Biochemist: The target is a DUF190 domain-containing protein from an unclassified Streptomyces.

Target sequence: MRGYDTLAARLTVHLDASALWNHRPAYVELVHRAHRAGLVGASVFQGVAGFGAGDPKPAKGPCAVVMVDEEPRLRSFLSAVADVLGGTSAVAVLDRVRIHSPHVDE

Starting binder: SNLFIVVNVLLVNKKGKEIPGIIFLNPDKVSSDEHAFEIADIYVALKLKENPEFQQDEDKVELKYEILH

Predicted starting complex, target first:
Amino acid sequence: MRGYDTLAARLTVHLDASALWNHRPAYVELVHRAHRAGLVGASVFQGVAGFGAGDPKPAKGPCAVVMVDEEPRLRSFLSAVADVLGGTSAVAVLDRVRIHSPHVDE
Amino acid sequence: SNLFIVVNVLLVNKKGKEIPGIIFLNPDKVSSDEHAFEIADIYVALKLKENPEFQQDEDKVELKYEILH
């Protein structure tokens, strides 16, 4: 048996990049809350424009905030940000991921 | 003052589709620059897996990492 596989969880929050929380971008609020909660990190990816290939301005439209961490920590985080998710009509998806790593933890 | 370690990402396929991204890492959870890039690679791999037009051909994807302290 190899110890290179690590099971983790992934929380993906889908929202509009223009969504606001307290007059600031909501995705920024999520990133700061993830930091305060002690999560390892968060990625922000902006999707392709929501109306297809003809739109030259993708400054608005879908974005995804992705956090990879241990499942209990992400479940606790999800509860802690329920206000932001509800206030911005964000959609959160929690699933399990298998991570292949050459480094083996003890 | 370093609130985050930041890794900028640009995924570009052969059709010219671009997916920009920013990975924010907690400095308290990252032990080195190499560790930061290893974590960033996890987020990139997951994003590529979500996007079929990027799934196979590494010569279709351009990654640019930058650590800002």

Structural biologist: All structures and binding changes here are computed, and none is confirmed by measurement.

Biochemist: The first mutant has K17E and I22T. Binder Lys17 has no steady contact, while Ile22 pairs its backbone with target Val44. Are the changes predicted to be beneficial?

Structural biologist: Yes, and this becomes the baseline. Thr22 keeps the pairing, as suits a strand-friendly residue, and Glu17 makes no steady contact. Binder Asn26 loses its hydrogen bond to target Leu39. The contacts don't explain the gain.

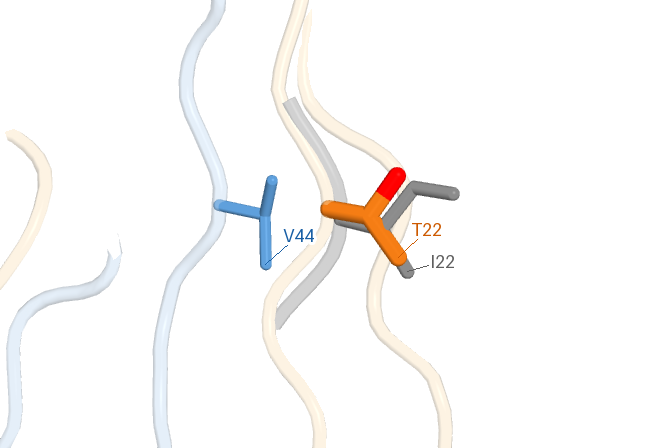
I22T beside target Val44, with the old side chain gray, the new orange and target residues blue. Dashes in these pictures mark polar contacts in a single prediction; some don't hold up in repeat predictions, and the text doesn't count them.

Biochemist: Next come L3R and F24L. Binder Leu3 touches target His35; Phe24 lies against target Val31 and Val44 and pairs with Ala42's backbone. Is stronger binding expected?

Structural biologist: No, predicted binding weakens sharply, with no reliable placement. Leucine may cover the valines less well than a ring, though Arg3 could also be responsible.

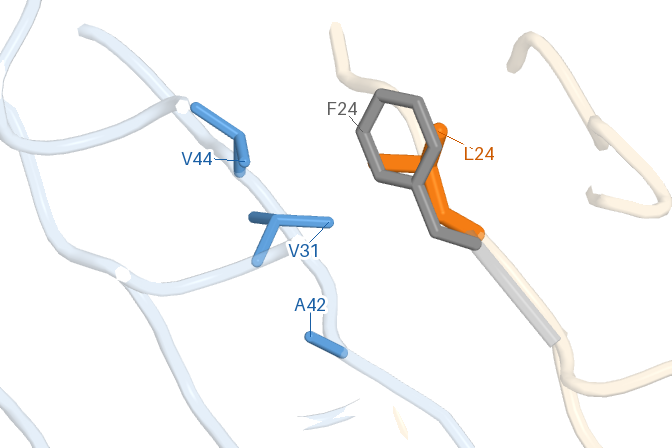
F24L with target Val31, Ala42 and Val44.

Biochemist: Binder Lys29 and Ile39 both touch target Val40, the lysine near the like-charged target Arg73. How would you classify K29L with I39F?

Structural biologist: Very detrimental to predicted affinity, leaving the binding mode uncertain. Any relief of repulsion is apparently outweighed, perhaps because phenylalanine crowds Val40.

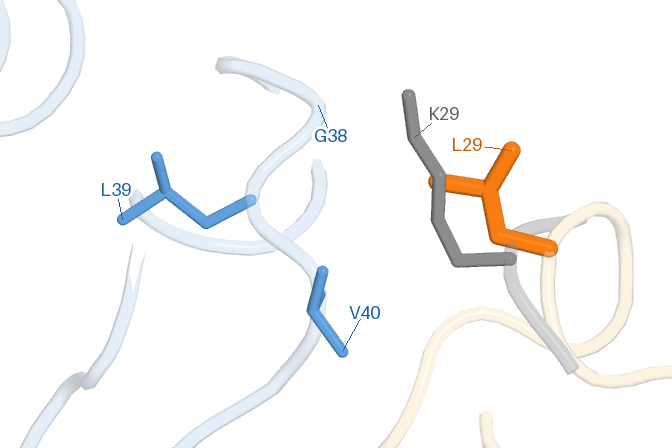
K29L laid onto the earlier pose, with target Gly38, Leu39 and Val40.

Biochemist: Now F24Y with Y43E. Binder Phe24 covers the target valines. Tyr43, on the binder's helix, hydrogen-bonds to the backbones of target Gly41 and Val68 and rests against Ala42, Ser43, Val66, Met67 and Val68. Do the changes help?

Structural biologist: No, predicted binding is far worse. Tyr24 keeps phenylalanine's contacts, but Glu43 only grazes the target. Binder Pro20 gains backbone pairing with target Gln46, while binder Val9 leaves target Phe45. The likely culprit is a short, charged side chain replacing a ring on a largely nonpolar patch.

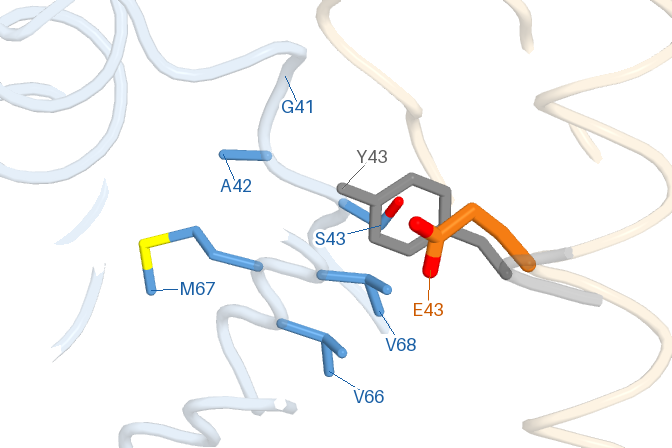
Y43E with target Gly41, Ala42, Ser43, Val66, Met67 and Val68.

Biochemist: F24E and L25R change binder Phe24 and its neighbor, which only brushes target Val40 and Gly41. Does binding strengthen?

Structural biologist: No, it is expected to weaken greatly, and no convincing complex emerges. Putting a carboxylate against target Val31 and Val44 is probably costly, and Arg25 may disturb the strand too.

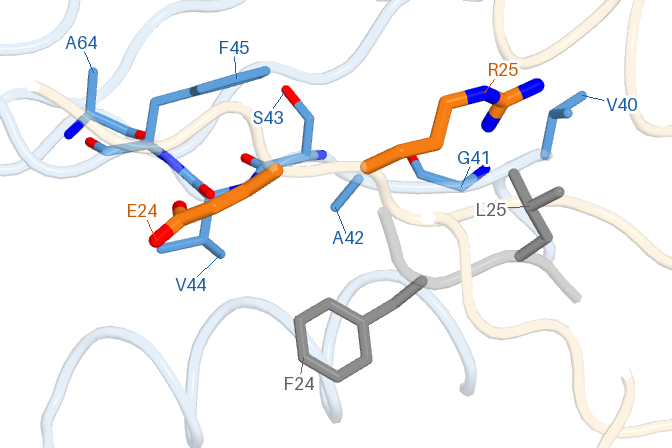
F24E and L25R laid onto the earlier pose, with target Val40 through Phe45 and Ala64.

Biochemist: Binder Val9 touches target Phe45, and binder Glu18 has no steady partner. Are V9W and E18I enhancing, neutral or detrimental?

Structural biologist: Detrimental to predicted binding. Trp9 still meets Phe45, Ile18 finds no partner, and binder Thr22 gains a hydrogen bond to target Ser43. However, binder Ile19 loses Phe45, and Tyr43 loses target Ala42 and Met67. The bulky indole may displace its neighbors.

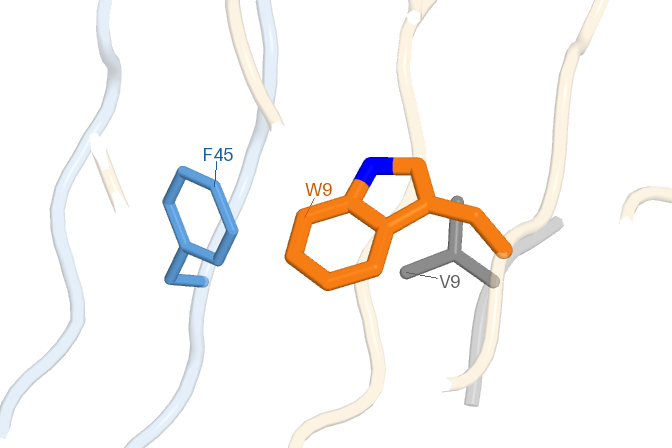
V9W with target Phe45.

Biochemist: E18L changes that partnerless glutamate, and L46G changes a binder helix residue lying against target Arg10 and Val97. Can they be regarded as beneficial?

Structural biologist: No, predicted binding suffers badly, and the docking is unreliable. Glycine removes the side chain and tends to destabilize helices, although Leu18 may contribute.

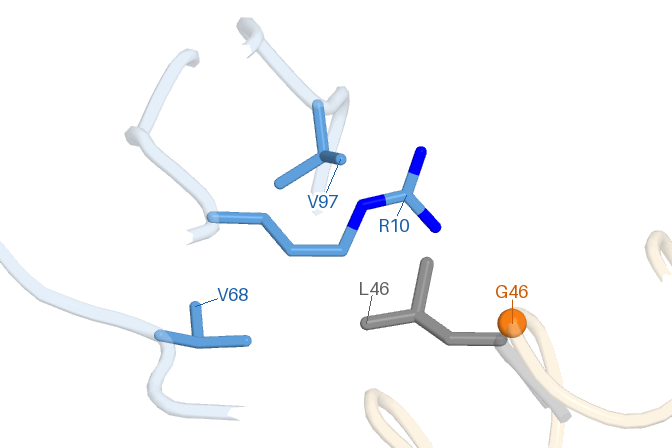
L46G laid onto the earlier pose, with target Arg10, Val68 and Val97.

Biochemist: Binder Phe4 sits against Val31, His32 and His35 on a target helix, and Lys29 against target Val40. Do F4Y and K29L bring stronger binding?

Structural biologist: No, it is predicted to be much weaker. Both residues land elsewhere on the target: Tyr4 by Leu78 and Ala82, hydrogen-bonding to Leu78's backbone, and Leu29 by Ser89. The original site may not accommodate the hydroxyl, but K29L also appears in an earlier poor mutant.

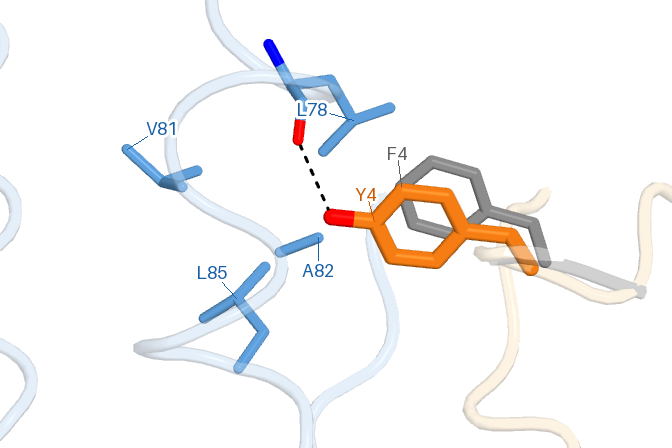
F4Y with target Leu78, Val81, Ala82 and Leu85, the old binder laid onto the new pose.

Biochemist: L3Y changes the binder leucine beside target His35, and Y43L the tyrosine bonded to target Gly41 and Val68. How do you classify them?

Structural biologist: Strongly detrimental in the predictions, with no trustworthy arrangement. Leucine is nonpolar but cannot make those hydrogen bonds, so greasiness alone may be insufficient. Tyr3's share is unknown.

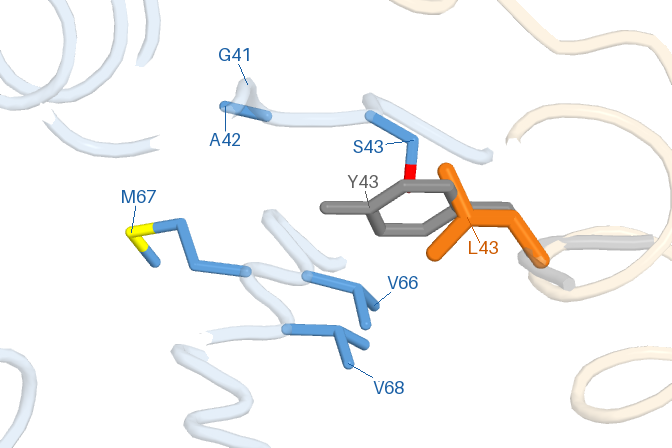
Y43L with target Gly41, Ala42, Ser43, Val66, Met67 and Val68.

Biochemist: Take K29I with K47R. These binder lysines touch target Val40 and Phe45, respectively. Is there a benefit?

Structural biologist: No, expected binding drops steeply, and the binder's position is unresolved. Arginine keeps the charge but changes the shape. Position 29 may prefer a flexible, polar-tipped chain to either branched hydrophobe, though it never changes alone.

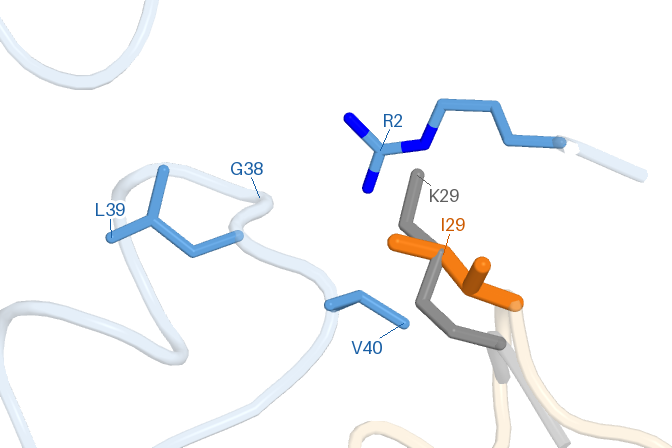
K29I with target Arg2, Gly38, Leu39 and Val40.

Biochemist: Y43R changes the same binder tyrosine, and E50W a glutamate salt-bridged to target Arg10. Does the mutant bind more strongly?

Structural biologist: No, far more weakly by prediction, with no dependable complex. Tryptophan cannot form the salt bridge, and arginine, like glutamate and leucine, probably fails to reproduce tyrosine's ring and hydroxyl together.

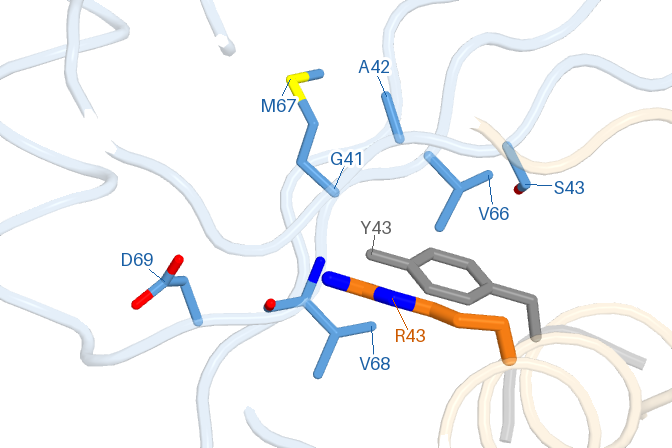
Y43R laid onto the earlier pose, with target Gly41 through Ser43 and Val66 through Asp69.

Biochemist: Binder Asn26 touches target His35 and pairs with the backbone of target Val40, which binder Ile39 also touches. Where do N26H and I39Q fall?

Structural biologist: They are predicted to be highly detrimental, and the placement is doubtful. Histidine may distort the loop following the paired strand, while glutamine makes the contact with Val40 more polar.

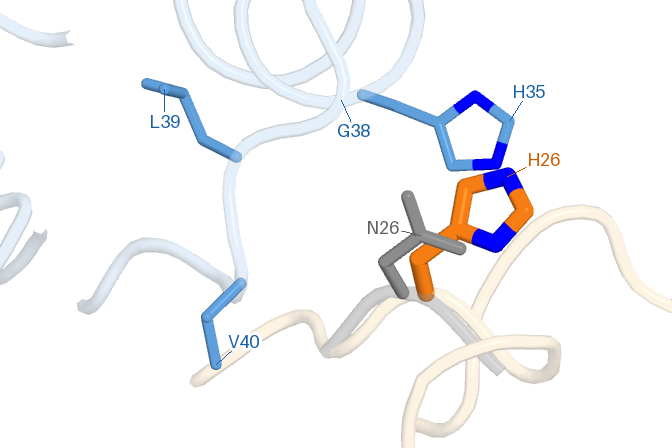
N26H laid onto the earlier pose, with target His35, Gly38, Leu39 and Val40.

Biochemist: Binder Pro20 touches target Phe51, and Phe24 the target's Val31 and Val44. Are P20N and F24I beneficial?

Structural biologist: No, modelled binding is much poorer, without a credible fit. Asparagine gives up proline's rigidity, and isoleucine, like leucine, may be an inadequate substitute for the ring.

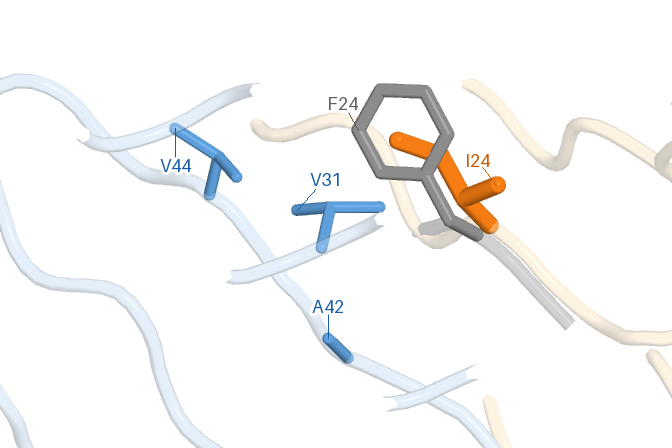
F24I laid onto the earlier pose, with target Val31, Ala42 and Val44.

Biochemist: K14E is in a binder loop and H35Q in the binder's helix. Neither old residue steadily touches the target. Does stronger binding result?

Structural biologist: Yes, predicted binding is far stronger, and this becomes the baseline. Neither new residue has a steady contact, but binder Ser1 gains a backbone hydrogen bond to target His35, Leu11 meets target Phe45, and Ile19 meets target Val48. The effect may be indirect, through fold or charge, and neither change can be credited alone.

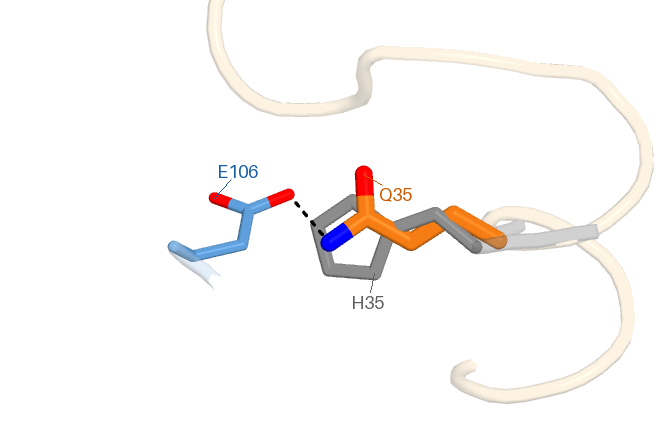
Binder change H35Q with target Glu106.

Biochemist: Binder Ile19 lies against target Phe45 and Val48, and Asn26 against target His35 and Val40. How would you classify I19H with N26T?

Structural biologist: Severely detrimental to predicted affinity. The binder docks differently: His19 has no steady contact, while Thr26 touches target Leu85 and Ala90 and hydrogen-bonds to the backbones of Thr88 and Ala90. Losing a hydrophobic contact and altering the loop may both undermine the original fit.

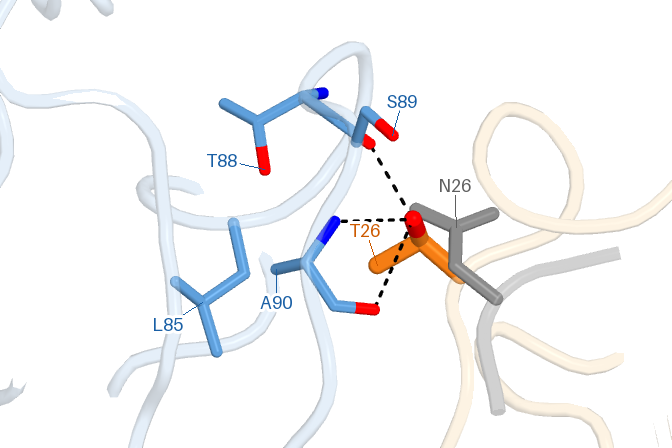
N26T with target Leu85, Thr88, Ser89 and Ala90, the old binder laid onto the new pose.

Biochemist: Binder Leu25 skims target Val40 and Gly41, and binder Glu38 has no steady contact. Do L25Y and E38D help?

Structural biologist: No, predicted binding falls a long way. The binder shifts, putting Tyr25 against target Val91, while Asp38 has no steady partner. Tyrosine may be too large for the original fit, and aspartate is less favorable in helices.

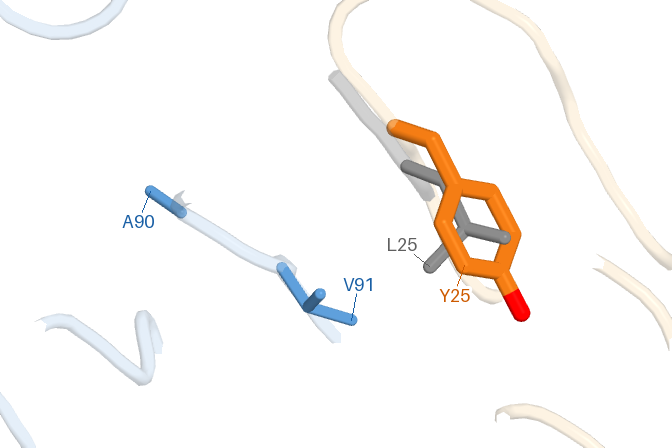
L25Y with target Ala90 and Val91, the old binder laid onto the new pose.

Biochemist: Which design is best overall?

Structural biologist: The one carrying K17E, I22T, K14E and H35Q. Its interface is confidently modelled, and its predicted binding far exceeds the starting design's.

Final binder: SNLFIVVNVLLVNEKGEEIPGTIFLNPDKVSSDEQAFEIADIYVALKLKENPEFQQDEDKVELKYEILH

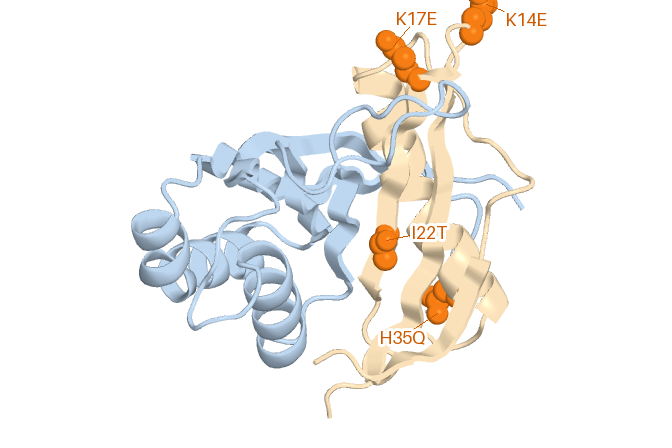
The final complex, with the target pale blue, the binder pale orange and changed side chains as orange spheres.

Biochemist: What does this target want from a binder?

Structural biologist: The predictions favor an extended strand, with the backbones of binder Glu18, Pro20, Thr22, Phe24 and Asn26 pairing with target Ala49, Gln46, Val44, Ala42 and Val40. They favor phenylalanines at binder positions 4 and 24 against target Val31, and tyrosine at 43, whose ring covers the target's sheet while its hydroxyl reaches the backbone. Aliphatic side chains at binder 9, 11 and 19 suit target Phe45, while Ile39 and Lys29 suit target Val40.

They disfavor charge at binder 24 or 43, extra bulk at 9 or 25, glycine at helix position 46, and replacing Asn26 or Lys29. Because the changes come in pairs, these individual preferences remain inferences. The predicted gains come from polar or acidic substitutions that leave the main contacting side chains intact.